# Designing a minibinder against a DUF1893 protein

A tryptophan sits in a long loop of the DUF1893 domain-containing protein from Bacteroidales, just past a run of threonines and arginines. That loop, with its neighboring helices and strands, is the site for a 73-residue minibinder. The structures and binding effects described here may be plausible, but all are computed and none is measured.

Target sequence: MSMMVETDRKVLIERLDAEQCSCVIYNGGETRLFWERGVQDLYRLLKTEPDFLRGAFIADKVIGKAAAALMALGGVDEVFARVISSPARELLERSGIKVDCLSEVPHIINRTRTGWCPLETRCFRMHTAEECLQQIEGFIHTMNNVTK

Starting binder: NEQEEELNKIPSEKEEEKKVREKIENNPEFENQPFEYTFKVAKRLRAEGKSWKDIYFDIFGFGAYEGKYEDLQ

Predicted starting complex, target first:
Amino acid sequence: MSMMVETDRKVLIERLDAEQCSCVIYNGGETRLFWERGVQDLYRLLKTEPDFLRGAFIADKVIGKAAAALMALGGVDEVFARVISSPARELLERSGIKVDCLSEVPHIINRTRTGWCPLETRCFRMHTAEECLQQIEGFIHTMNNVTK
Amino acid sequence: NEQEEELNKIPSEKEEEKKVREKIENNPEFENQPFEYTFKVAKRLRAEGKSWKDIYFDIFGFGAYEGKYEDLQ
Repeated sequence: MSMMVETDRKVLIERLDAEQCSCVIYNGGETRLFWERGVQDLYRLLKTEPDFLRGAFIADKVIGKAAAALMALGGVDEVFARVISSPARELLERSGIKVDCLSEVPHIINRTRTGWCPLETRCFRMHTAEECLQQIEGFIHTMNNVTK
Repeated sequence: NEQEEELNKIPSEKEEEKKVREKIENNPEFENQPFEYTFKVAKRLRAEGKSWKDIYFDIFGFGAYEGKYEDLQ
């Protein structure tokens, strides 16, 4: 975390709007930007590049409980969210992760604004990040079969 | 009647709409959501040019609303 002396947290957060990205991850002098929907990039990083997540700072437009679980499992150190759900914040804080946000809401909603985000629904009643991971993996499997 | 069978394999707009309605209606993640409102929004998006597949994934797929939550009241 002291590695952020050279990079202003404010600058990283501003890149969400400047680059129109969903997520900015900083660790060890390296910054990565992500534009894809949902938790897919976090999940991939957790599985294939866990060291990049360990001790990272993440700025994200919308953090729901599923994203929070992946961040906790990845050992992320600090997050900023433009919008965070209360279940997500509770999970992150219980995991020892520093949380800042512009807005906290009861739950994350889907892109049509007709209901909860599906992963928020799947994870809402889970107690641990590991239980959430099981739900996330099941959801990814389902979506891969549909989108193929 | 081979040509009729081939045409029947190309779903009509009403057949696709019915399938989407059934998928929304039967999705357990929607048990706390107003079905008629959700379907009304889906039909509006369809009229605006989105495919039924894209609409389904906007409702049930990856990702969340990234706009201003205070505007949802």

At the start, the binder's third helix lies against target T114, its fourth reaches the target's C-terminal helix, and its tail runs along target I109. Every mutation is in the binder, and each variant is made from and compared with the baseline, the best design so far.

## F57->L/I59->R

Bearing F57->L/I59->R, the binder is predicted to bind much less strongly. In the fourth helix, F57 packs against target M143, V146 and T147, while I59 touches target T112 and hydrogen-bonds to N110 through its backbone. The variant has no reliable pose. A long, charged arginine may fit poorly in the isoleucine's place, though neither mutation is isolated.

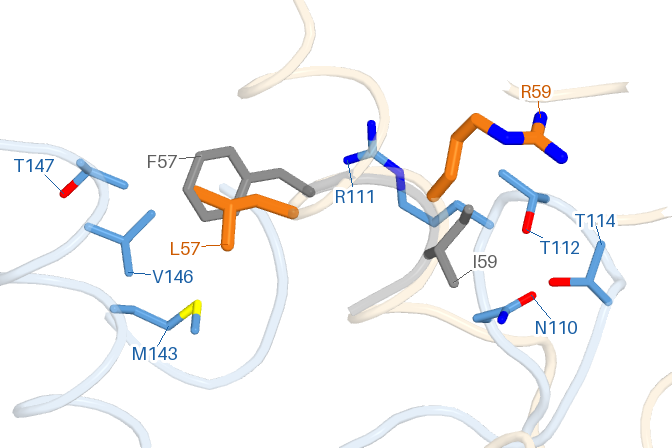
I59->R and F57->L laid onto the baseline pose near target N110, T112 and M143, with old side chains gray, new ones orange and target residues blue. The close-ups each come from a single predicted structure, whose polar contacts are dashed; the text counts only contacts that most of the models share.

## Y37->H/F62->I

For Y37->H/F62->I, the predicted effect on binding is unfavorable. Binder Y37 rests on target T114, and F62 sits among target Q40, F139, I140 and M143. No dependable pose emerges, but isoleucine plausibly fills that mostly hydrophobic patch less well than a flat ring.

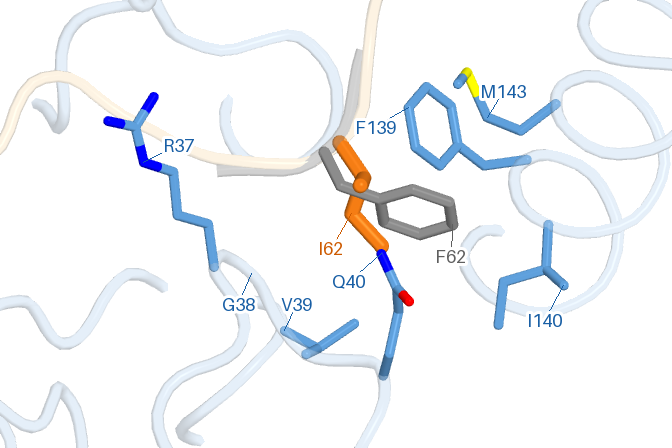
F62->I with target Q40, F139, I140 and M143.

## I59->L/F60->H

On this prediction, I59->L/F60->H would make binding far weaker, and the binder's placement becomes uncertain. Leucine shifts the branch point of the side chain touching target T112. Histidine adds polarity where F60 grazes the nonpolar target residues P118, F139 and M143. Either could be costly.

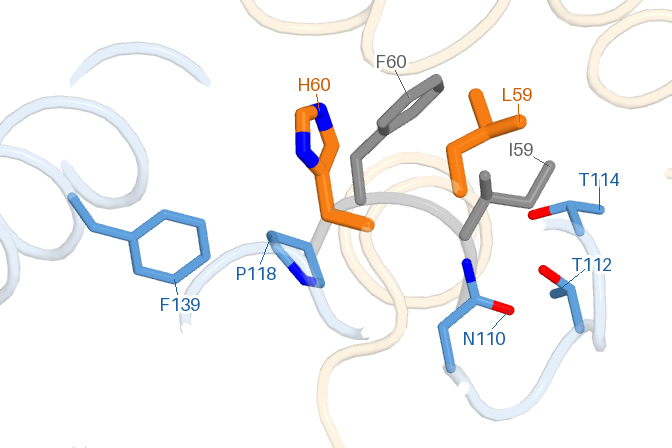
I59->L and F60->H with target N110, T112, P118 and F139.

## F62->Y/G63->Q

Under F62->Y/G63->Q, computed affinity falls steeply, with no settled pose. Tyrosine brings a hydroxyl to the hydrophobic patch around target F139. Binder G63 only brushes target R37, G38, R111 and C117, but this loop may need glycine's small size or unusual backbone freedom.

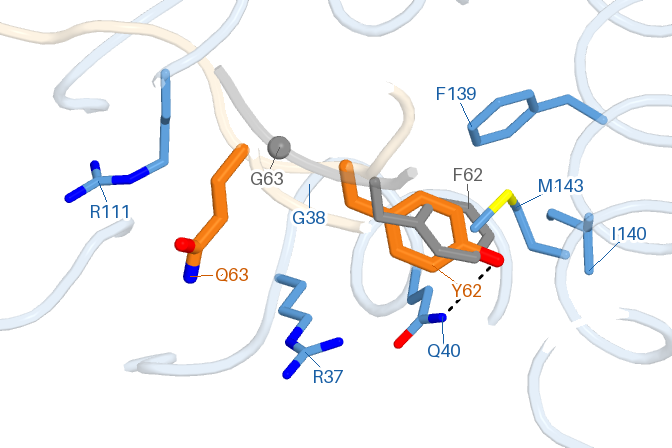
F62->Y and G63->Q with target R37, Q40, F139 and M143.

## G63->Y/A64->Y/Y69->V

G63->Y/A64->Y/Y69->V greatly weakens predicted binding. Two tiny loop residues become bulky, including A64, which touches target C117. Valine also removes the ring that lies on target V83, V105 and I109 and the hydroxyl available to bond with I109's backbone. Without a trustworthy pose, crowding and lost packing both remain possible causes.

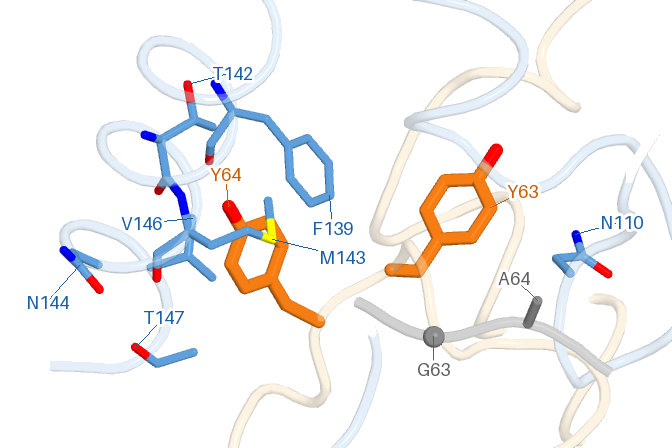
A64->Y and G63->Y laid onto the baseline pose, with target N110, F139 and M143.

## Q33->L/G61->F

Benchmarked against the baseline, Q33->L/G61->F ranks far lower for predicted binding and cannot be placed reliably. Binder Q33 lies against target G115, and leucine removes its polar tip. G61 skims target P118, F139 and M143, where a phenyl ring may simply lack room.

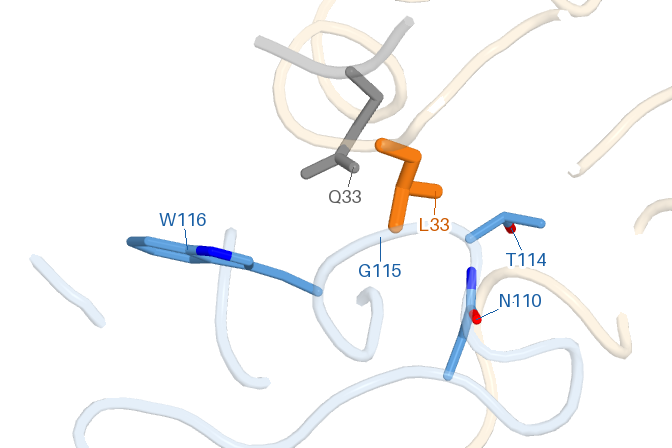
Q33->L laid onto the baseline pose, beside target N110, T114, G115 and W116.

## T38->V/F57->R

With T38->V/F57->R, the binder is expected to bind much less strongly, and its pose is unresolved. Valine keeps roughly the shape of binder T38 against target T114 but loses the hydroxyl. Arginine puts a charge beside target M143 and V146, probably a poor match for those nonpolar side chains.

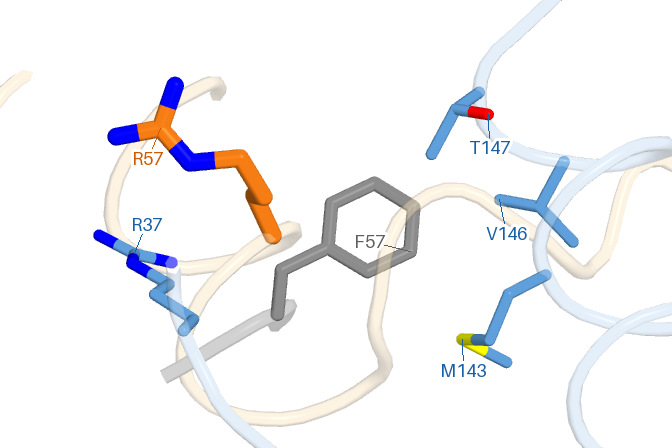
F57->R laid onto the baseline pose, near target R37, M143, V146 and T147.

## F30->Y/F57->H

The computed verdict on F30->Y/F57->H is unfavorable for binding. Binder F30 has no lasting target contact, whereas Y30 packs against target T114 and G115. However, H57 gives up the contacts with target M143, V146 and T147. The pose shifts, and binder Q33 and A64 leave target G115 and C117, respectively. The losses apparently outweigh the gain.

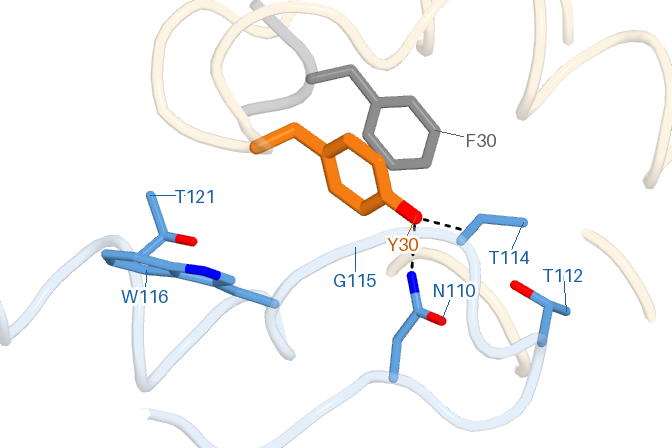
F30->Y with target T114, G115 and W116.

## D58->V/I59->L

By this prediction, D58->V/I59->L would leave binding far weaker, with no clear docking position. Binder D58 forms salt bridges with target R37 and R111, which valine cannot do. That loss is a likely contributor, although I59->L has already appeared in another sharply weaker variant.

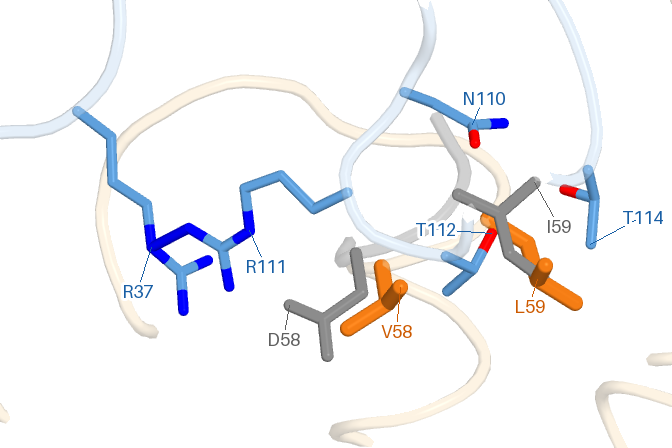
D58->V and I59->L laid onto the baseline pose, with target R37, N110, R111 and T112.

## T38->L/I59->H

Under T38->L/I59->H, modelled affinity drops sharply. Binder T38 and I59 touch neighboring target threonines, T114 and T112. Both replacements abandon a compact shape that branches near the backbone and may fit this loop, but the pose is too uncertain to confirm that.

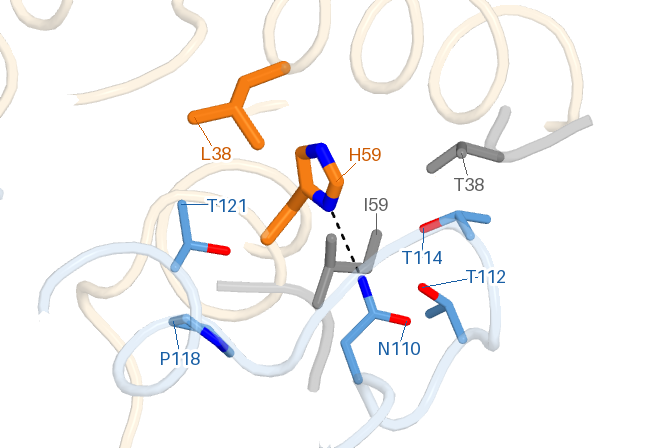
I59->H and T38->L with target N110, T112 and T114.

## I59->L/Y65->E/E66->R

I59->L/Y65->E/E66->R severely weakens predicted binding and yields no convincing pose. Binder Y65 pairs backbone to backbone with target I109 and packs against I109 and R113, a surface glutamate would cover less well. E66->R puts a positive charge beside target K61, inviting repulsion. The recurring I59->L again clouds the attribution.

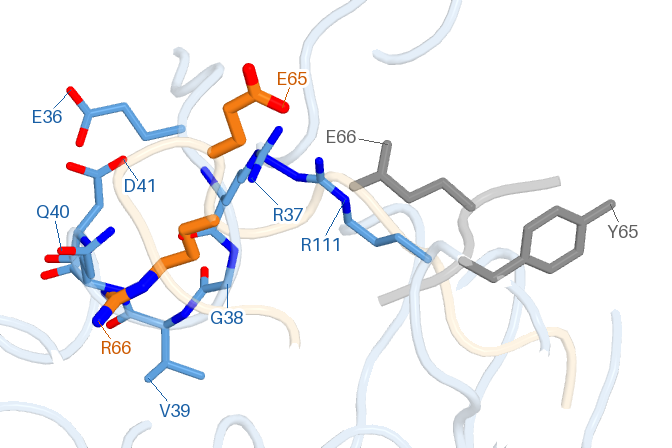
E66->R and Y65->E laid onto the baseline pose, with target E36, R37, D41 and R111.

## K14->E/G63->D/A64->P

Set against the baseline, K14->E/G63->D/A64->P ranks far lower for predicted binding, without a firm pose. Binder K14, in the second helix, makes no steady target contact. Aspartate might seem suited to target R37 and R111, but replacing glycine and adding proline restricts the loop, perhaps distorting it.

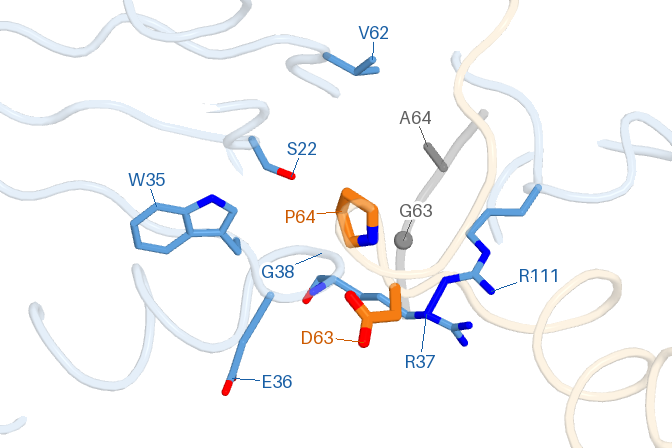
A64->P and G63->D laid onto the baseline pose, near target R37, G38, V62 and R111.

## D58->S/G63->I

Carrying D58->S/G63->I, the binder is predicted to bind far less strongly, and its position is left in doubt. Serine is polar but cannot replace the salt bridges to target R37 and R111. Isoleucine adds bulk beside those same arginines, so both changes may disturb one spot.

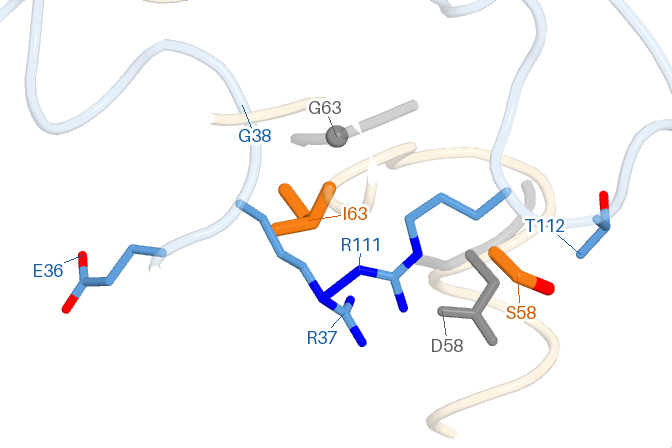
D58->S and G63->I laid onto the baseline pose, with target R37, G38 and R111.

## A64->T/Y69->W

The predicted call on A64->T/Y69->W is strongly unfavorable for binding, with no secure pose. Threonine enlarges the side chain against target C117. Tryptophan keeps an aromatic ring for target V83, V105 and I109, but its different shape and missing hydroxyl may spoil the hydrogen bond to I109's backbone.

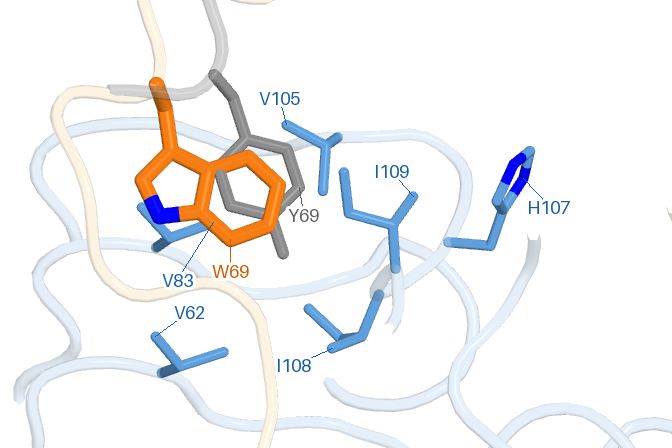
Y69->W with target V83, V105, I108 and I109.

## E36->D/Y37->K/A64->V

On this prediction, E36->D/Y37->K/A64->V would make binding much weaker. Binder E36 has no regular target contact, while lysine replaces the ring on target T114. No reliable pose is found. This is another large drop with a bigger residue at binder position 64, which hints at crowding there.

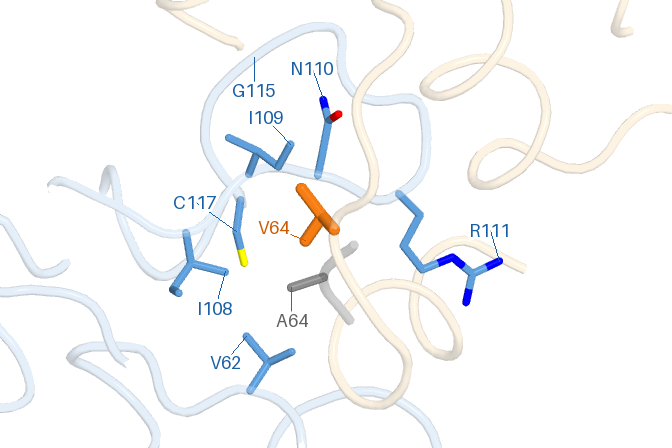
A64->V laid onto the baseline pose, among target V62, I108, N110 and C117.

## P11->I/F30->Y

Under P11->I/F30->Y, computed affinity rises, and this variant becomes the baseline. Binder position 11, in a loop, has no steady target contact before or after, and Y30 only grazes target P118. These contacts do not explain the gain. Still, F30->Y is evidently tolerated here, casting suspicion on F57->H in the earlier pairing.

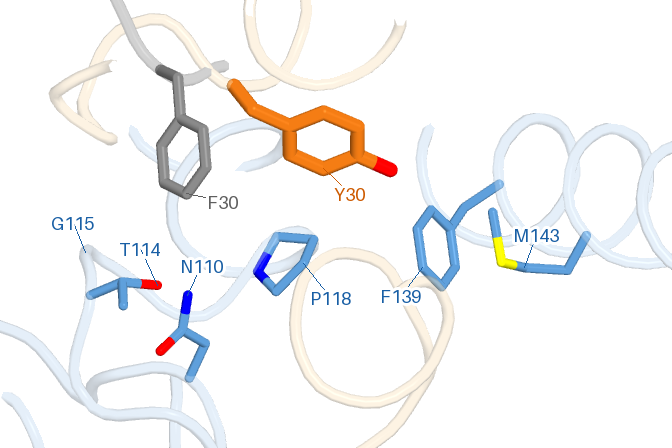
F30->Y with target T114, G115, P118 and F139.

## E16->L/Q33->Y

E16->L/Q33->Y improves predicted binding, and both mutations carry forward. Position 16, in the binder's second helix, stays off the interface. In the baseline, Q33 touches target G115 and hydrogen-bonds to the backbone of W116. Y33 keeps both interactions, adding a hydrogen bond to target N110 and packing against T114.

Elsewhere, binder E29, V41 and Y56 gain contacts with target P118, T112 and M143, respectively, while A64 and Y69 lose target I108. A ring that covers the loop and offers a hydroxyl plausibly explains the improvement, though L16 may contribute.

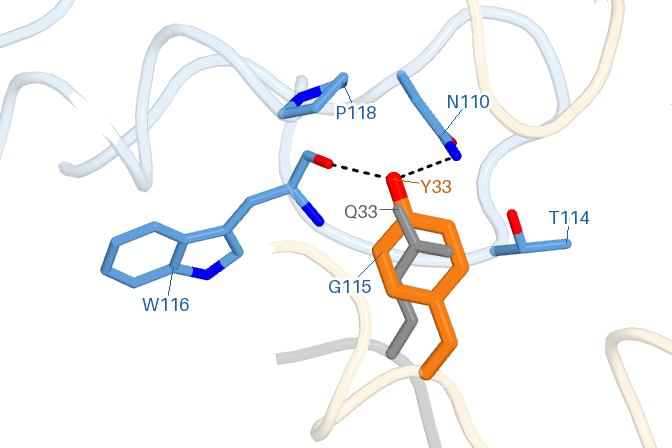
Q33->Y with target N110, T114, G115 and W116.

## Y37->K/F57->L/D71->E

Compared with the baseline, Y37->K/F57->L/D71->E ranks higher for predicted binding and is kept. Binder K37 preserves the contact with target T114 and adds a hydrogen bond to R113's backbone. L57 trades phenylalanine's packing for glancing contacts with target R111 and M143. Position 71 has no steady contact either way, and Y69 regains target I108.

The new hydrogen bond may help, but it is not isolated. Y37->K and F57->L both appeared in much weaker variants, so those drops probably reflect their partner mutations or the earlier baseline.

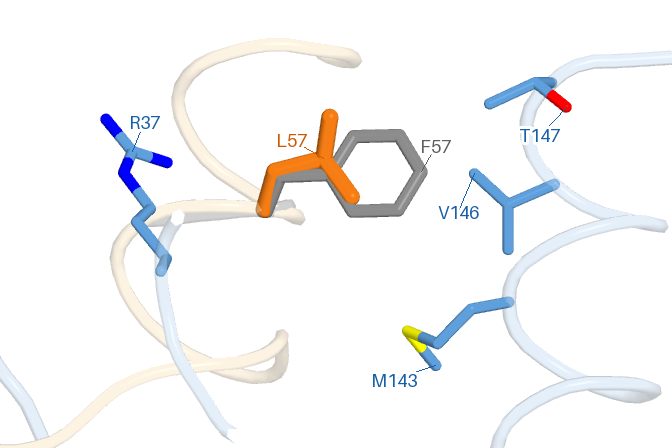
F57->L with target R37, M143, V146 and T147.

## What the predictions favor

The best design carries P11->I/E16->L/F30->Y/Q33->Y/Y37->K/F57->L/D71->E. It is predicted to bind far better than the start, and its interface is modelled with confidence.

Final binder: NEQEEELNKIISEKELEKKVREKIENNPEYENYPFEKTFKVAKRLRAEGKSWKDIYLDIFGFGAYEGKYEELQ

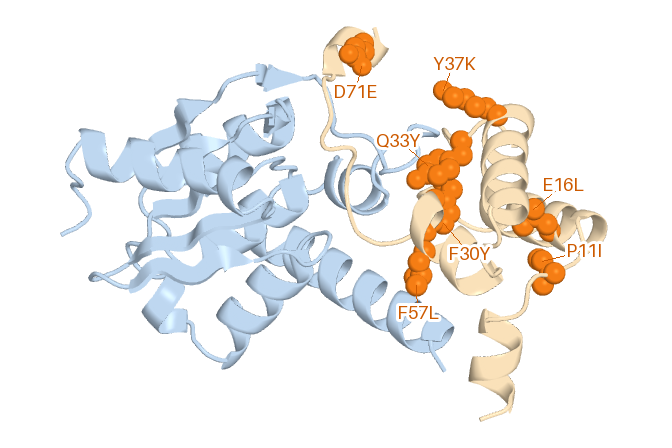
The whole final complex, target pale blue and binder pale orange, with side chains that differ from the start as orange spheres.

Along the target loop from N110 to W116, the predictions favor side chains that combine packing with hydrogen bonding, as binder Y33 and K37 do. Compact T38, V41 and I59 cover the target's threonines, with I59 also bonding to N110 through its backbone. Acidic residues suit the surrounding positive charges: binder D58 pairs with target R37 and R111, E29 with R122, and E66 with K61.

The hydrophobic patch at target L119, F139, I140 and M143 appears to want phenylalanine at binder position 62. Binder Y56 covers target M143 and V146, and position 57 can do without a ring. In the tail, Y65, Y69 and L72 gather around target I109, with both tyrosine residues hydrogen-bonding to its backbone.

Because every variant combines mutations, the cautions are inferences. The predictions argue against replacing binder I59, even with leucine, removing the charge at D58, swapping out F62 or Y69, or putting larger residues at G61, G63 and A64.